Side-chain substitutions in a minibinder against Csm2

A tyrosine near the end of the chain, one of several in its last helical stretch, marks the site considered here. The target is Csm2, a CRISPR system Cms protein from Anaeromassilibacillus, and the binder has 64 residues in three helices. All structures and binding effects described here are computed, not measured.

Target: MASDWKDALGGLIGKTPEEVARTQRQPAGQKASSGKEPPAFFSRDDYVDLADQCMQRLGRPSKNKWNKENEIKRNYGELTSSQMRNLFALVTRLYNRVTIGGEITPADIGSIKVRMVYDAGRKADVQSFLQESGLLRGLDFIGTDKGRFLRYARYMEALVAYHYYYTDKKD

Starting binder: NPSPTRRKAKKVIRRLKERAREERELEEEGNEEAIPLLPSGLLDELFEVDDREKREEEEEERRR

Predicted structure:
Amino acid sequence: MASDWKDALGGLIGKTPEEVARTQRQPAGQKASSGKEPPAFFSRDDYVDLADQCMQRLGRPSKNKWNKENEIKRNYGELTSSQMRNLFALVTRLYNRVTIGGEITPADIGSIKVRMVYDAGRKADVQSFLQESGLLRGLDFIGTDKGRFLRYARYMEALVAYHYYYTDKKD
Amino acid sequence: NPSPTRRKAKKVIRRLKERAREERELEEEGNEEAIPLLPSGLLDELFEVDDREKREEEEEERRR
Repeated sequence: MASDWKDALGGLIGKTPEEVARTQRQPAGQKASSGKEPPAFFSRDDYVDLADQCMQRLGRPSKNKWNKENEIKRNYGELTSSQMRNLFALVTRLYNRVTIGGEITPADIGSIKVRMVYDAGRKADVQSFLQESGLLRGLDFIGTDKGRFLRYARYMEALVAYHYYYTDKKD
Repeated sequence: NPSPTRRKAKKVIRRLKERAREERELEEEGNEEAIPLLPSGLLDELFEVDDREKREEEEEERRR
């Protein structure tokens, strides 16, 4: 039927990438991970909620019959609180320099990228985190732009907070 | 009942959302120079709880 073919094509024409992805029911991030668009946390007003969603997707839900039903905890494997803190420290060092008026160089961003790639190569859970959050790919969109770097750091701060909030580790 | 670490993380998250709202409001007013560049410090209390927890775990393991 020619009309079925035209309707299918017409349904995709004129839609935003997000609308197309929703229509096709593709896994999250395929359209957003085309490599040409900055990760959404750079521009979205609700980037703290994006961090929440990321950490919910990464963690394996863990329920214990000792926990209340409305208390949801997650297992992050080798992406421990210490690992999160170590990754955040790479960013904090540059962040502190920017907040006192320092400049960002491409070498500064490159140094963060090298270390994140190294950590990702050693631990699959770190690789999954950096890919799902968009933090690794996001480094390619900062250049020397202080505003983009500050948003990057603030998004990562939210990721760390949500990791602490969700992790299935008794206090 | 939520652990002290989870309670602290929840408070930090609330503060992060408040900061994000303030950033948006300043941008809409065209006052980008007023966006704070000071270190956040919001995670420091959370890190202190984590450091204490790790120290206590190390002491407990040594007693075993």

Each mutant is compared with the baseline, the best design so far. Substituted residues belong to the binder, and the residues they contact belong to the target.

1. Arg19Ala + Glu53Gln. Arg19, in helix 1, pairs with Glu157 but lies against the like-charged Arg154; Glu53, in helix 3, sits near Asp171. The mutant is predicted to keep roughly the baseline's affinity. Ala19 only grazes Arg154, and Gln53 hydrogen-bonds to the Lys170 backbone. Shedding two repulsions may offset the lost salt bridge.

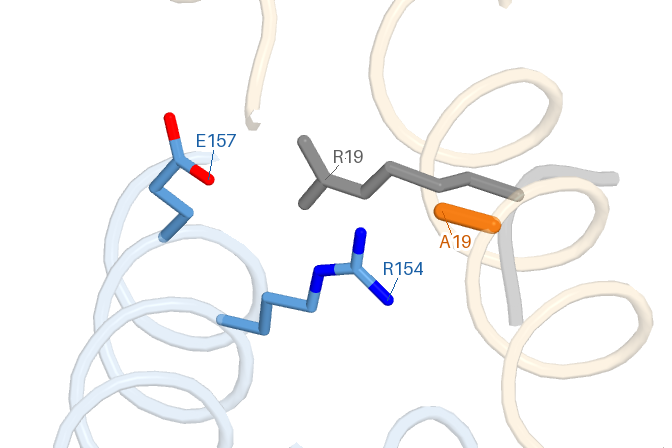
Arg19Ala beside target Arg154 and Glu157, with the old side chain gray, the new one orange and target residues blue. Each close-up shows one of several predicted models, with close polar atoms joined by dashes; the description keeps to bonds found in a majority of the models.

2. Leu16Lys + Ile35Gln. Leu16, in helix 1, rests on Glu157 and Ala158; Ile35, in helix 2, brushes Arg154. In silico, the pair should lower affinity sharply. No reliable binding mode emerges. Burying a charge at position 16 is a plausible cause, though Gln35 may contribute.

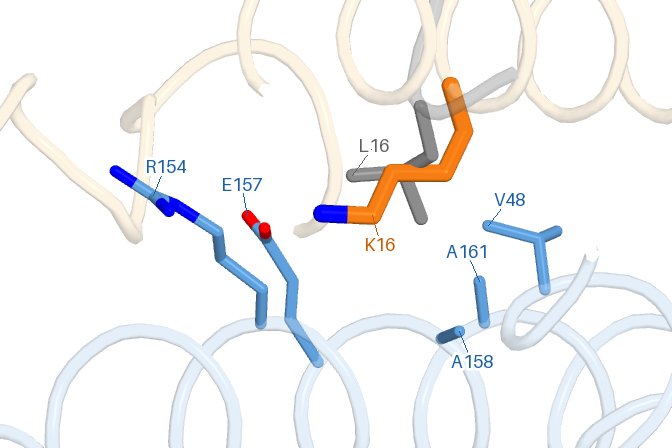
Leu16Lys with target Glu157, Ala158 and Ala161.

3. Ser3Glu + Asp50Tyr. Ser3, in the opening loop, scarcely reaches Asp171; Asp50, in helix 3, hydrogen-bonds to Tyr164. Bearing these substitutions, the binder is expected to bind more strongly. Glu3 forms a salt bridge with Lys73, and the Tyr50 ring spreads across Ser81, Tyr164 and Lys169. Either could explain the gain, and both enter the baseline.

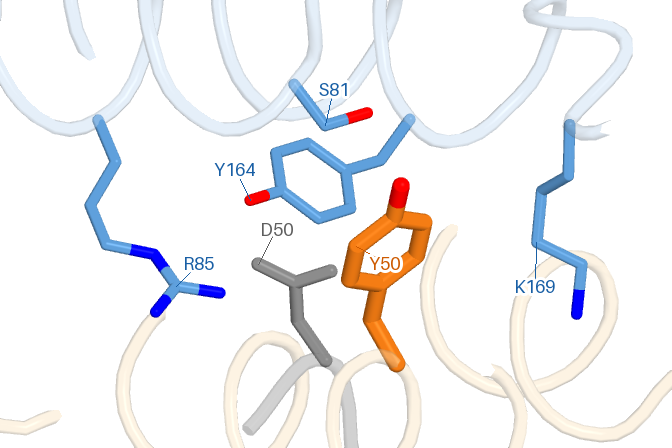
Asp50Tyr with target Ser81, Arg85, Tyr164 and Lys169.

4. Lys10Ile + Leu43Asn. Lys10, in helix 1, leans on Tyr165; Leu43, in helix 3, nestles against Phe88, Glu157 and Val160. The result is modelled as a much looser binder. Ile10 still meets Tyr165, but Asn43 has no lasting contact and the binder shifts position. A polar amide probably cannot replace leucine on this largely nonpolar patch.

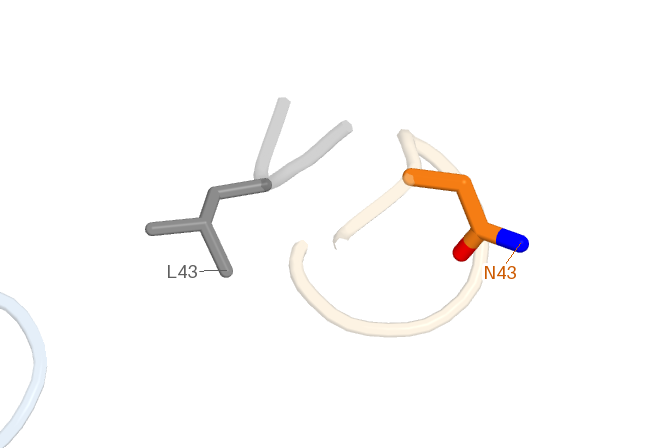
Leu43Asn, with the baseline binder superimposed on the mutant.

5. Asn1Pro + Glu18Ser. Neither the terminal Asn1 nor Glu18, in helix 1, holds a lasting contact. No appreciable effect on affinity is expected. The replacements also stay clear of the target, which likely explains the tolerance.

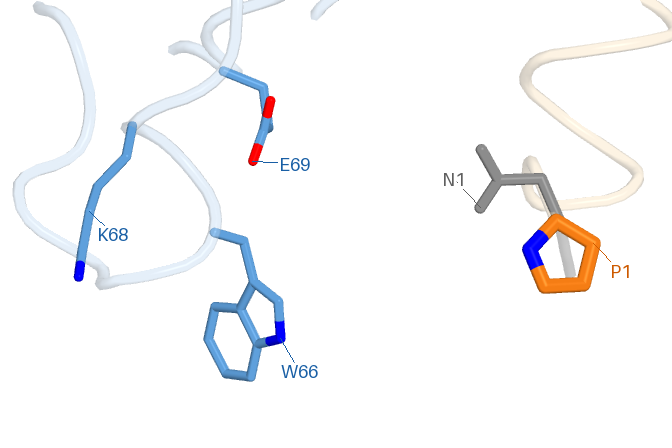
Asn1Pro with target Trp66, Lys68 and Glu69.

6. Ala9Met + Val12Met. In helix 1, Ala9 fits against Tyr164 and Tyr165, and Val12 grazes Ala161. The pair is predicted to leave a far poorer binder. Met9 meets Ala161 and Tyr164, while Met12 makes no stable contact. Binder Ile13 loses Ala161 and binder Phe47 loses Tyr164, suggesting that the added bulk disturbs a close fit.

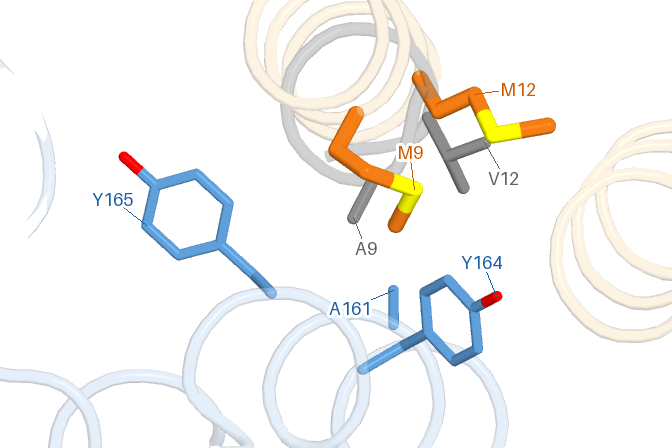
Ala9Met + Val12Met with target Ala161, Tyr164 and Tyr165.

7. Lys10Asn + Lys17Met. Lys10 lies on Tyr165; Lys17, farther along helix 1, touches Val48 and pairs with Asp49. The mutant is predicted to retain about the same affinity. Asn10 and Met17 preserve the packing, so the lost salt bridge appears dispensable. The tolerance at position 10 also points toward Leu43Asn as the problem in mutant 4.

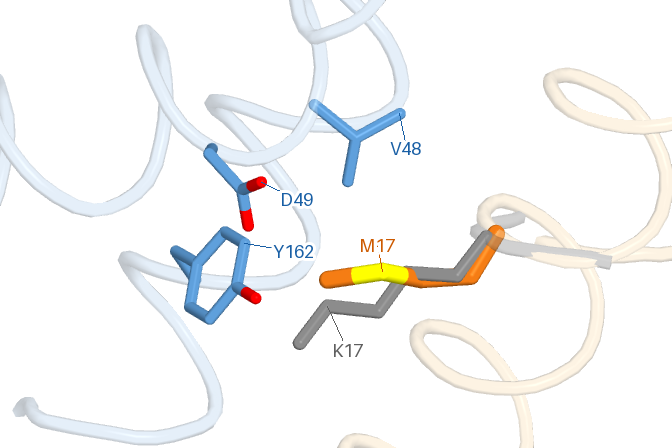
Lys17Met with target Val48, Asp49 and Tyr162.

8. Glu23Gly + Phe47Ile. Glu23, in helix 1, hydrogen-bonds to Tyr47 and pairs with Arg154; Phe47, in helix 3, contacts Arg85, Val160 and Tyr164. In silico, these changes should lower affinity. Gly23 gives up both polar links, and the shorter Ile47 misses Val160. Either loss could be responsible.

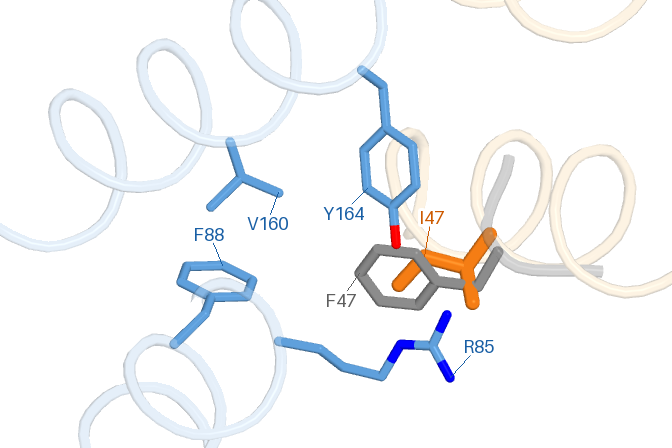
Phe47Ile with target Arg85, Phe88, Val160 and Tyr164.

9. Leu16Gln + Leu43Ser. Leu16 covers Glu157 and Ala158, and Leu43 covers Phe88, Glu157 and Val160. With these substitutions, the binder is expected to bind far less strongly. The model finds no convincing placement. As in mutants 2 and 4, polar side chains seem ill suited to these positions.

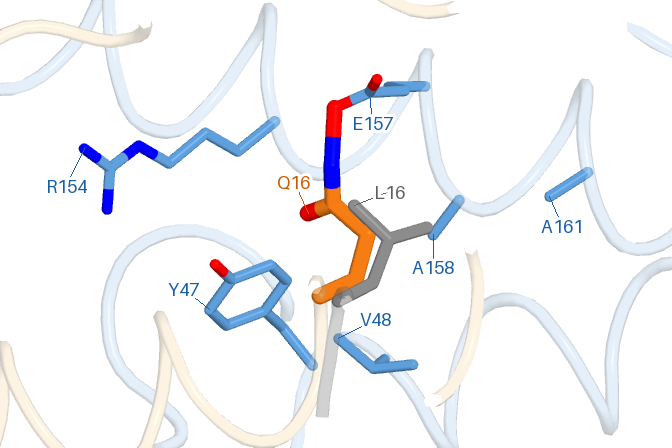
Leu16Gln with target Glu157, Ala158 and Ala161.

10. Arg19Lys + Leu38Phe. Arg19 contacts Arg154 and Glu157; Leu38, in the loop after helix 2, meets Tyr95 through both side chain and backbone. The modelled binder is about as tight as the baseline. Lys19 disengages, while Phe38 keeps both Tyr95 contacts, as a backbone bond and another nonpolar side chain would allow.

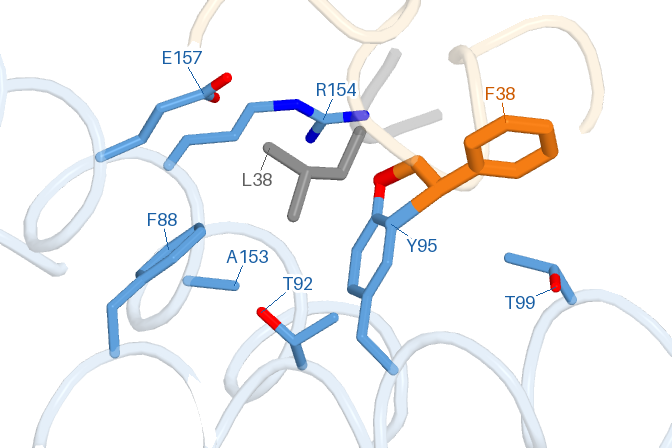
Leu38Phe with target Phe88, Tyr95 and Thr99.

11. Thr5Glu + Glu53Asp. Thr5, in helix 1, touches Tyr164, and Glu53 now pairs with Lys169. The computed effect on affinity is strongly detrimental. Glu5 lies against Tyr164 and Lys169, the shorter Asp53 loses the salt bridge, and binder Phe47 leaves Tyr164. Disturbed packing around that tyrosine may be the cause.

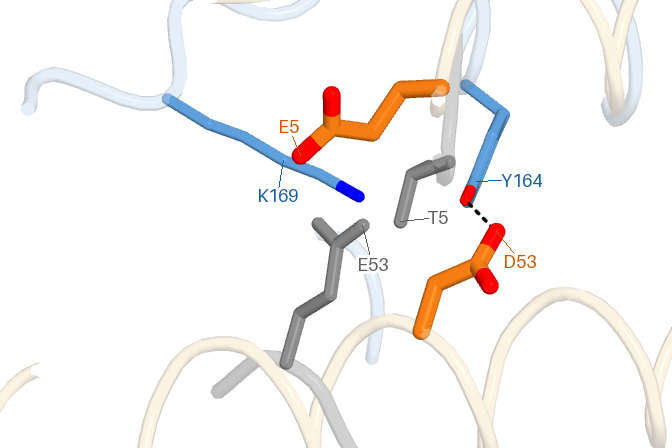
Thr5Glu + Glu53Asp with target Tyr164 and Lys169.

12. Asn1Ser + Arg19Trp. Asn1 is free of the target, while Arg19 meets Arg154 and Glu157. The pair is predicted to leave binding essentially unchanged. Neither new residue settles on the target. Once more, Arg19's attraction and repulsion may roughly cancel.

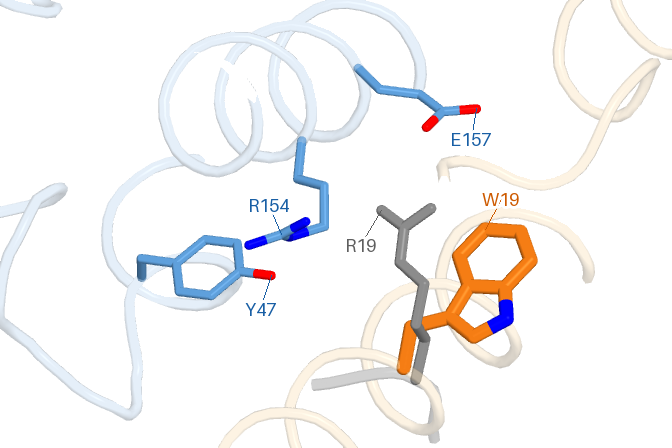
Arg19Trp with target Tyr47, Arg154 and Glu157.

13. Arg6Tyr + Leu16Met. Arg6, in helix 1, rests on Tyr165 near the like-charged Lys73; Leu16 lies on Glu157 and Ala158. The mutant is predicted to gain affinity. Tyr6 keeps Tyr165 without the repulsion, and Met16 extends to Ala161 while remaining nonpolar, unlike the earlier lysine and glutamine. Either may help, and both join the baseline.

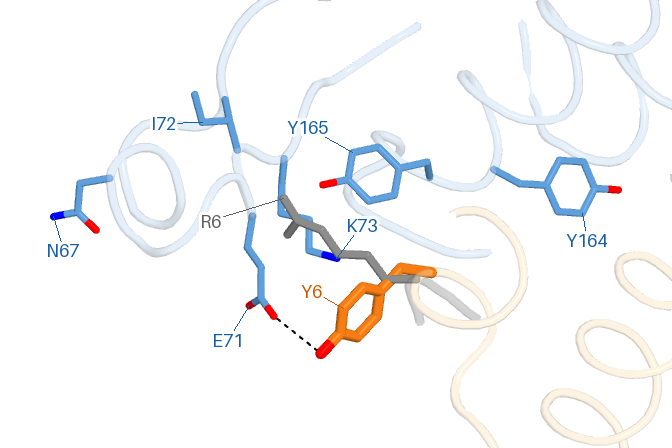
Arg6Tyr with target Asn67, Lys73 and Tyr165.

14. Arg19Leu + Gly41Asn. Arg19 now hydrogen-bonds to Tyr95 as well as contacting Arg154 and Glu157; Gly41, in the loop before helix 3, grazes Glu157. In silico, the pair should reduce affinity. Neither replacement holds a contact, and binder Glu23 loses its bond to target Tyr47. Since Arg19 was replaceable earlier, the loop may need glycine's flexibility, although Arg19 could matter more in this baseline.

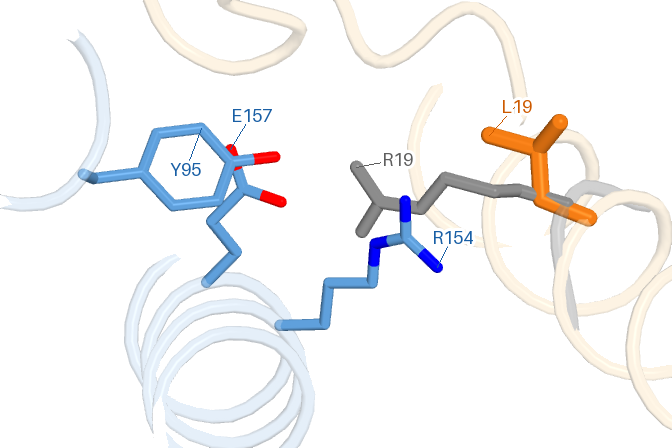
Arg19Leu with target Tyr95, Arg154 and Glu157.

15. Ser40Gln + Phe47Ile. Ser40, in the same loop, skims Tyr95 and Thr99; Phe47 contacts Arg85, Val160 and Tyr164. So substituted, the binder is expected to bind less strongly. Gln40 disengages, and Ile47 again misses Val160. The repetition suggests that the ring's reach matters, though Phe47Ile is not tested alone.

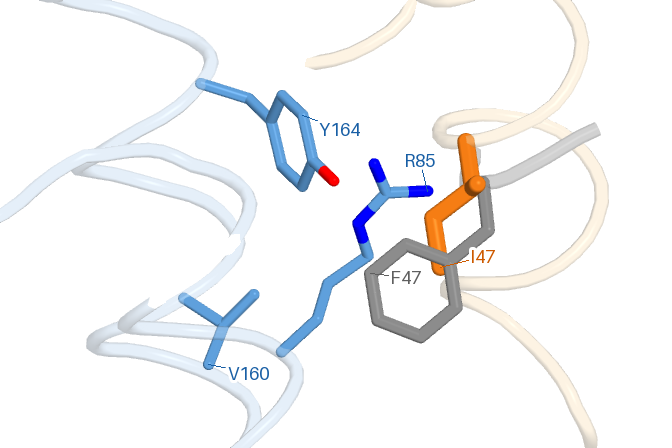
Phe47Ile with target Arg85, Val160 and Tyr164.

16. Ile13Ser + Arg19Asp. Ile13, in helix 1, sits among Ala161, Tyr162 and Tyr165; Arg19 contacts Tyr95, Arg154 and Glu157. The outcome is a much looser binder by prediction. Ser13 retains only Tyr162, and Asp19 has no stable partner. Lost hydrophobic packing is the likelier cause, but an acid near Glu157 may add to it.

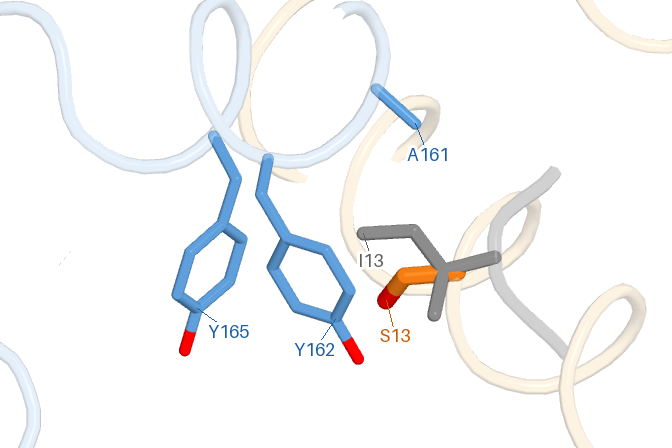
Ile13Ser with target Ala161, Tyr162 and Tyr165.

17. Glu27Arg + Leu46Val. Glu27, in helix 1, lies near the like-charged Asp45; Leu46, in helix 3, touches Ala161 and Tyr164. The predicted effect on affinity is beneficial. Arg27 pairs with Asp45, though it also approaches Arg151, and Val46 keeps only Tyr164. Turning repulsion into attraction is the more evident explanation, but the two are not separated. Both are carried forward.

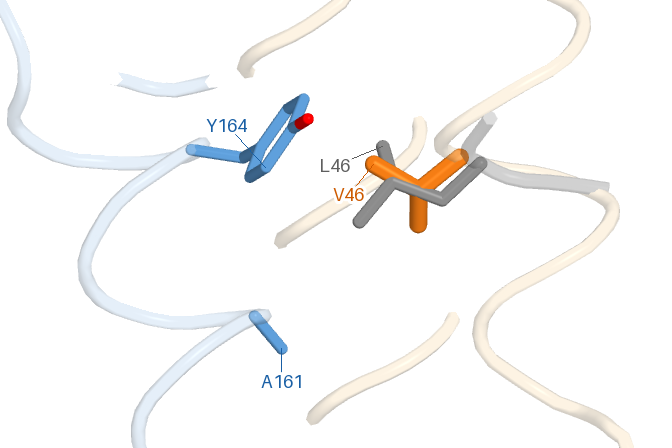
Leu46Val with target Ala161 and Tyr164.

18. Glu23Gln + Leu38Glu. Glu23 now pairs with Arg151 and Arg154 and hydrogen-bonds to Tyr47; the Leu38 backbone bonds to Arg154. The pair is predicted to leave a poorer binder. Gln23 keeps only a hydrogen bond to Arg154, and the Glu38 backbone switches to Tyr95. As in mutant 8, losing the charge at position 23 is a likely cost, though Glu38 may share the blame.

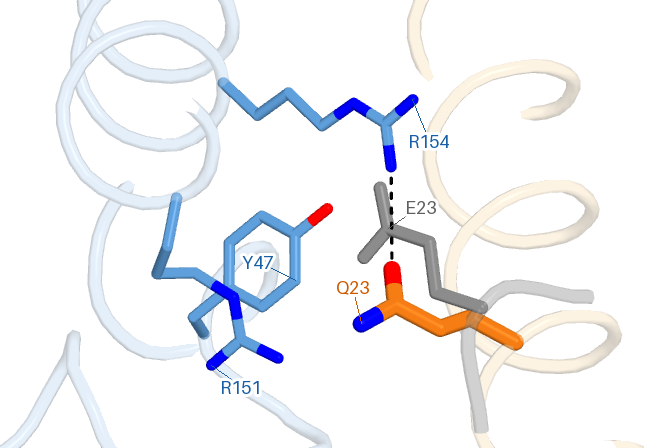
Glu23Gln with target Tyr47, Arg151 and Arg154.

19. Tyr6Arg + Pro36Tyr. Tyr6 contacts Asn67, Lys68 and Tyr165; Pro36, in helix 2, touches Leu150. The mutant is predicted to keep about the baseline's affinity. Arg6 loses Lys68, while Tyr36 adds Val98, Lys146 and a bond to the Gly147 backbone. These changes may offset each other, or Met16 may have supplied most of the gain in mutant 13.

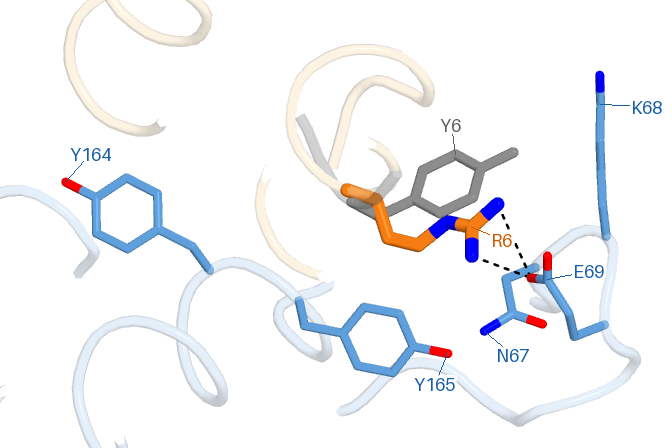
Tyr6Arg with target Asn67, Lys68 and Tyr165.

The best design is mutant 17, carrying Ser3Glu + Arg6Tyr + Leu16Met + Glu27Arg + Leu46Val + Asp50Tyr. Its interface is confidently modelled, and it is predicted to bind far more strongly than the starting design.

Final binder: NPEPTYRKAKKVIRRMKERAREERELREEGNEEAIPLLPSGLLDEVFEVYDREKREEEEEERRR

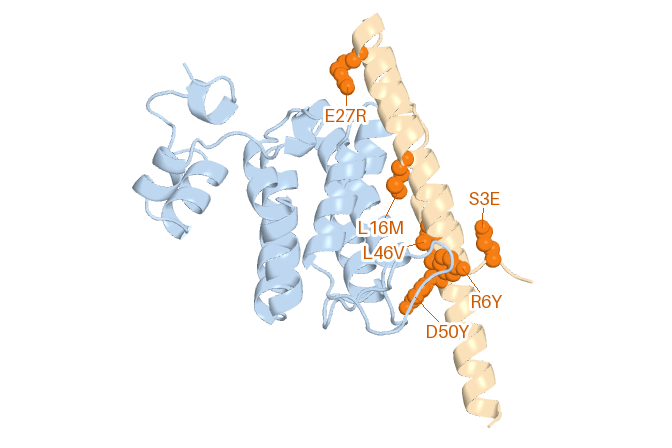
The final complex, with the target pale blue, the binder pale orange and side chains that differ from the start as orange spheres.

Because substitutions came in pairs, the lessons for single positions are inferences. The predictions favor close nonpolar packing along the target helix from Glu157 to Tyr165. On binder helix 1, this means a small Ala9, a hydrophobic Ile13, and methionine or leucine at 16. On helix 3, it means Leu43 against target Phe88 and Val160, with aromatic rings at 47 and 50 beside target Tyr164.

Around that core, they favor complementary charge: binder Glu23 facing target Arg151 and Arg154, binder Arg27 facing target Asp45, and a glutamate at 53 long enough to reach the target's terminal lysines. Binder positions 1, 10, 17 and 18 appear tolerant, as does 19 in several mutants. The changes to avoid are polar side chains at 13, 16 or 43, added bulk at 9 and 12, and loss of the ring at 47 or the charge at 23. An acid at 5 and replacement of Gly41 are also suspect.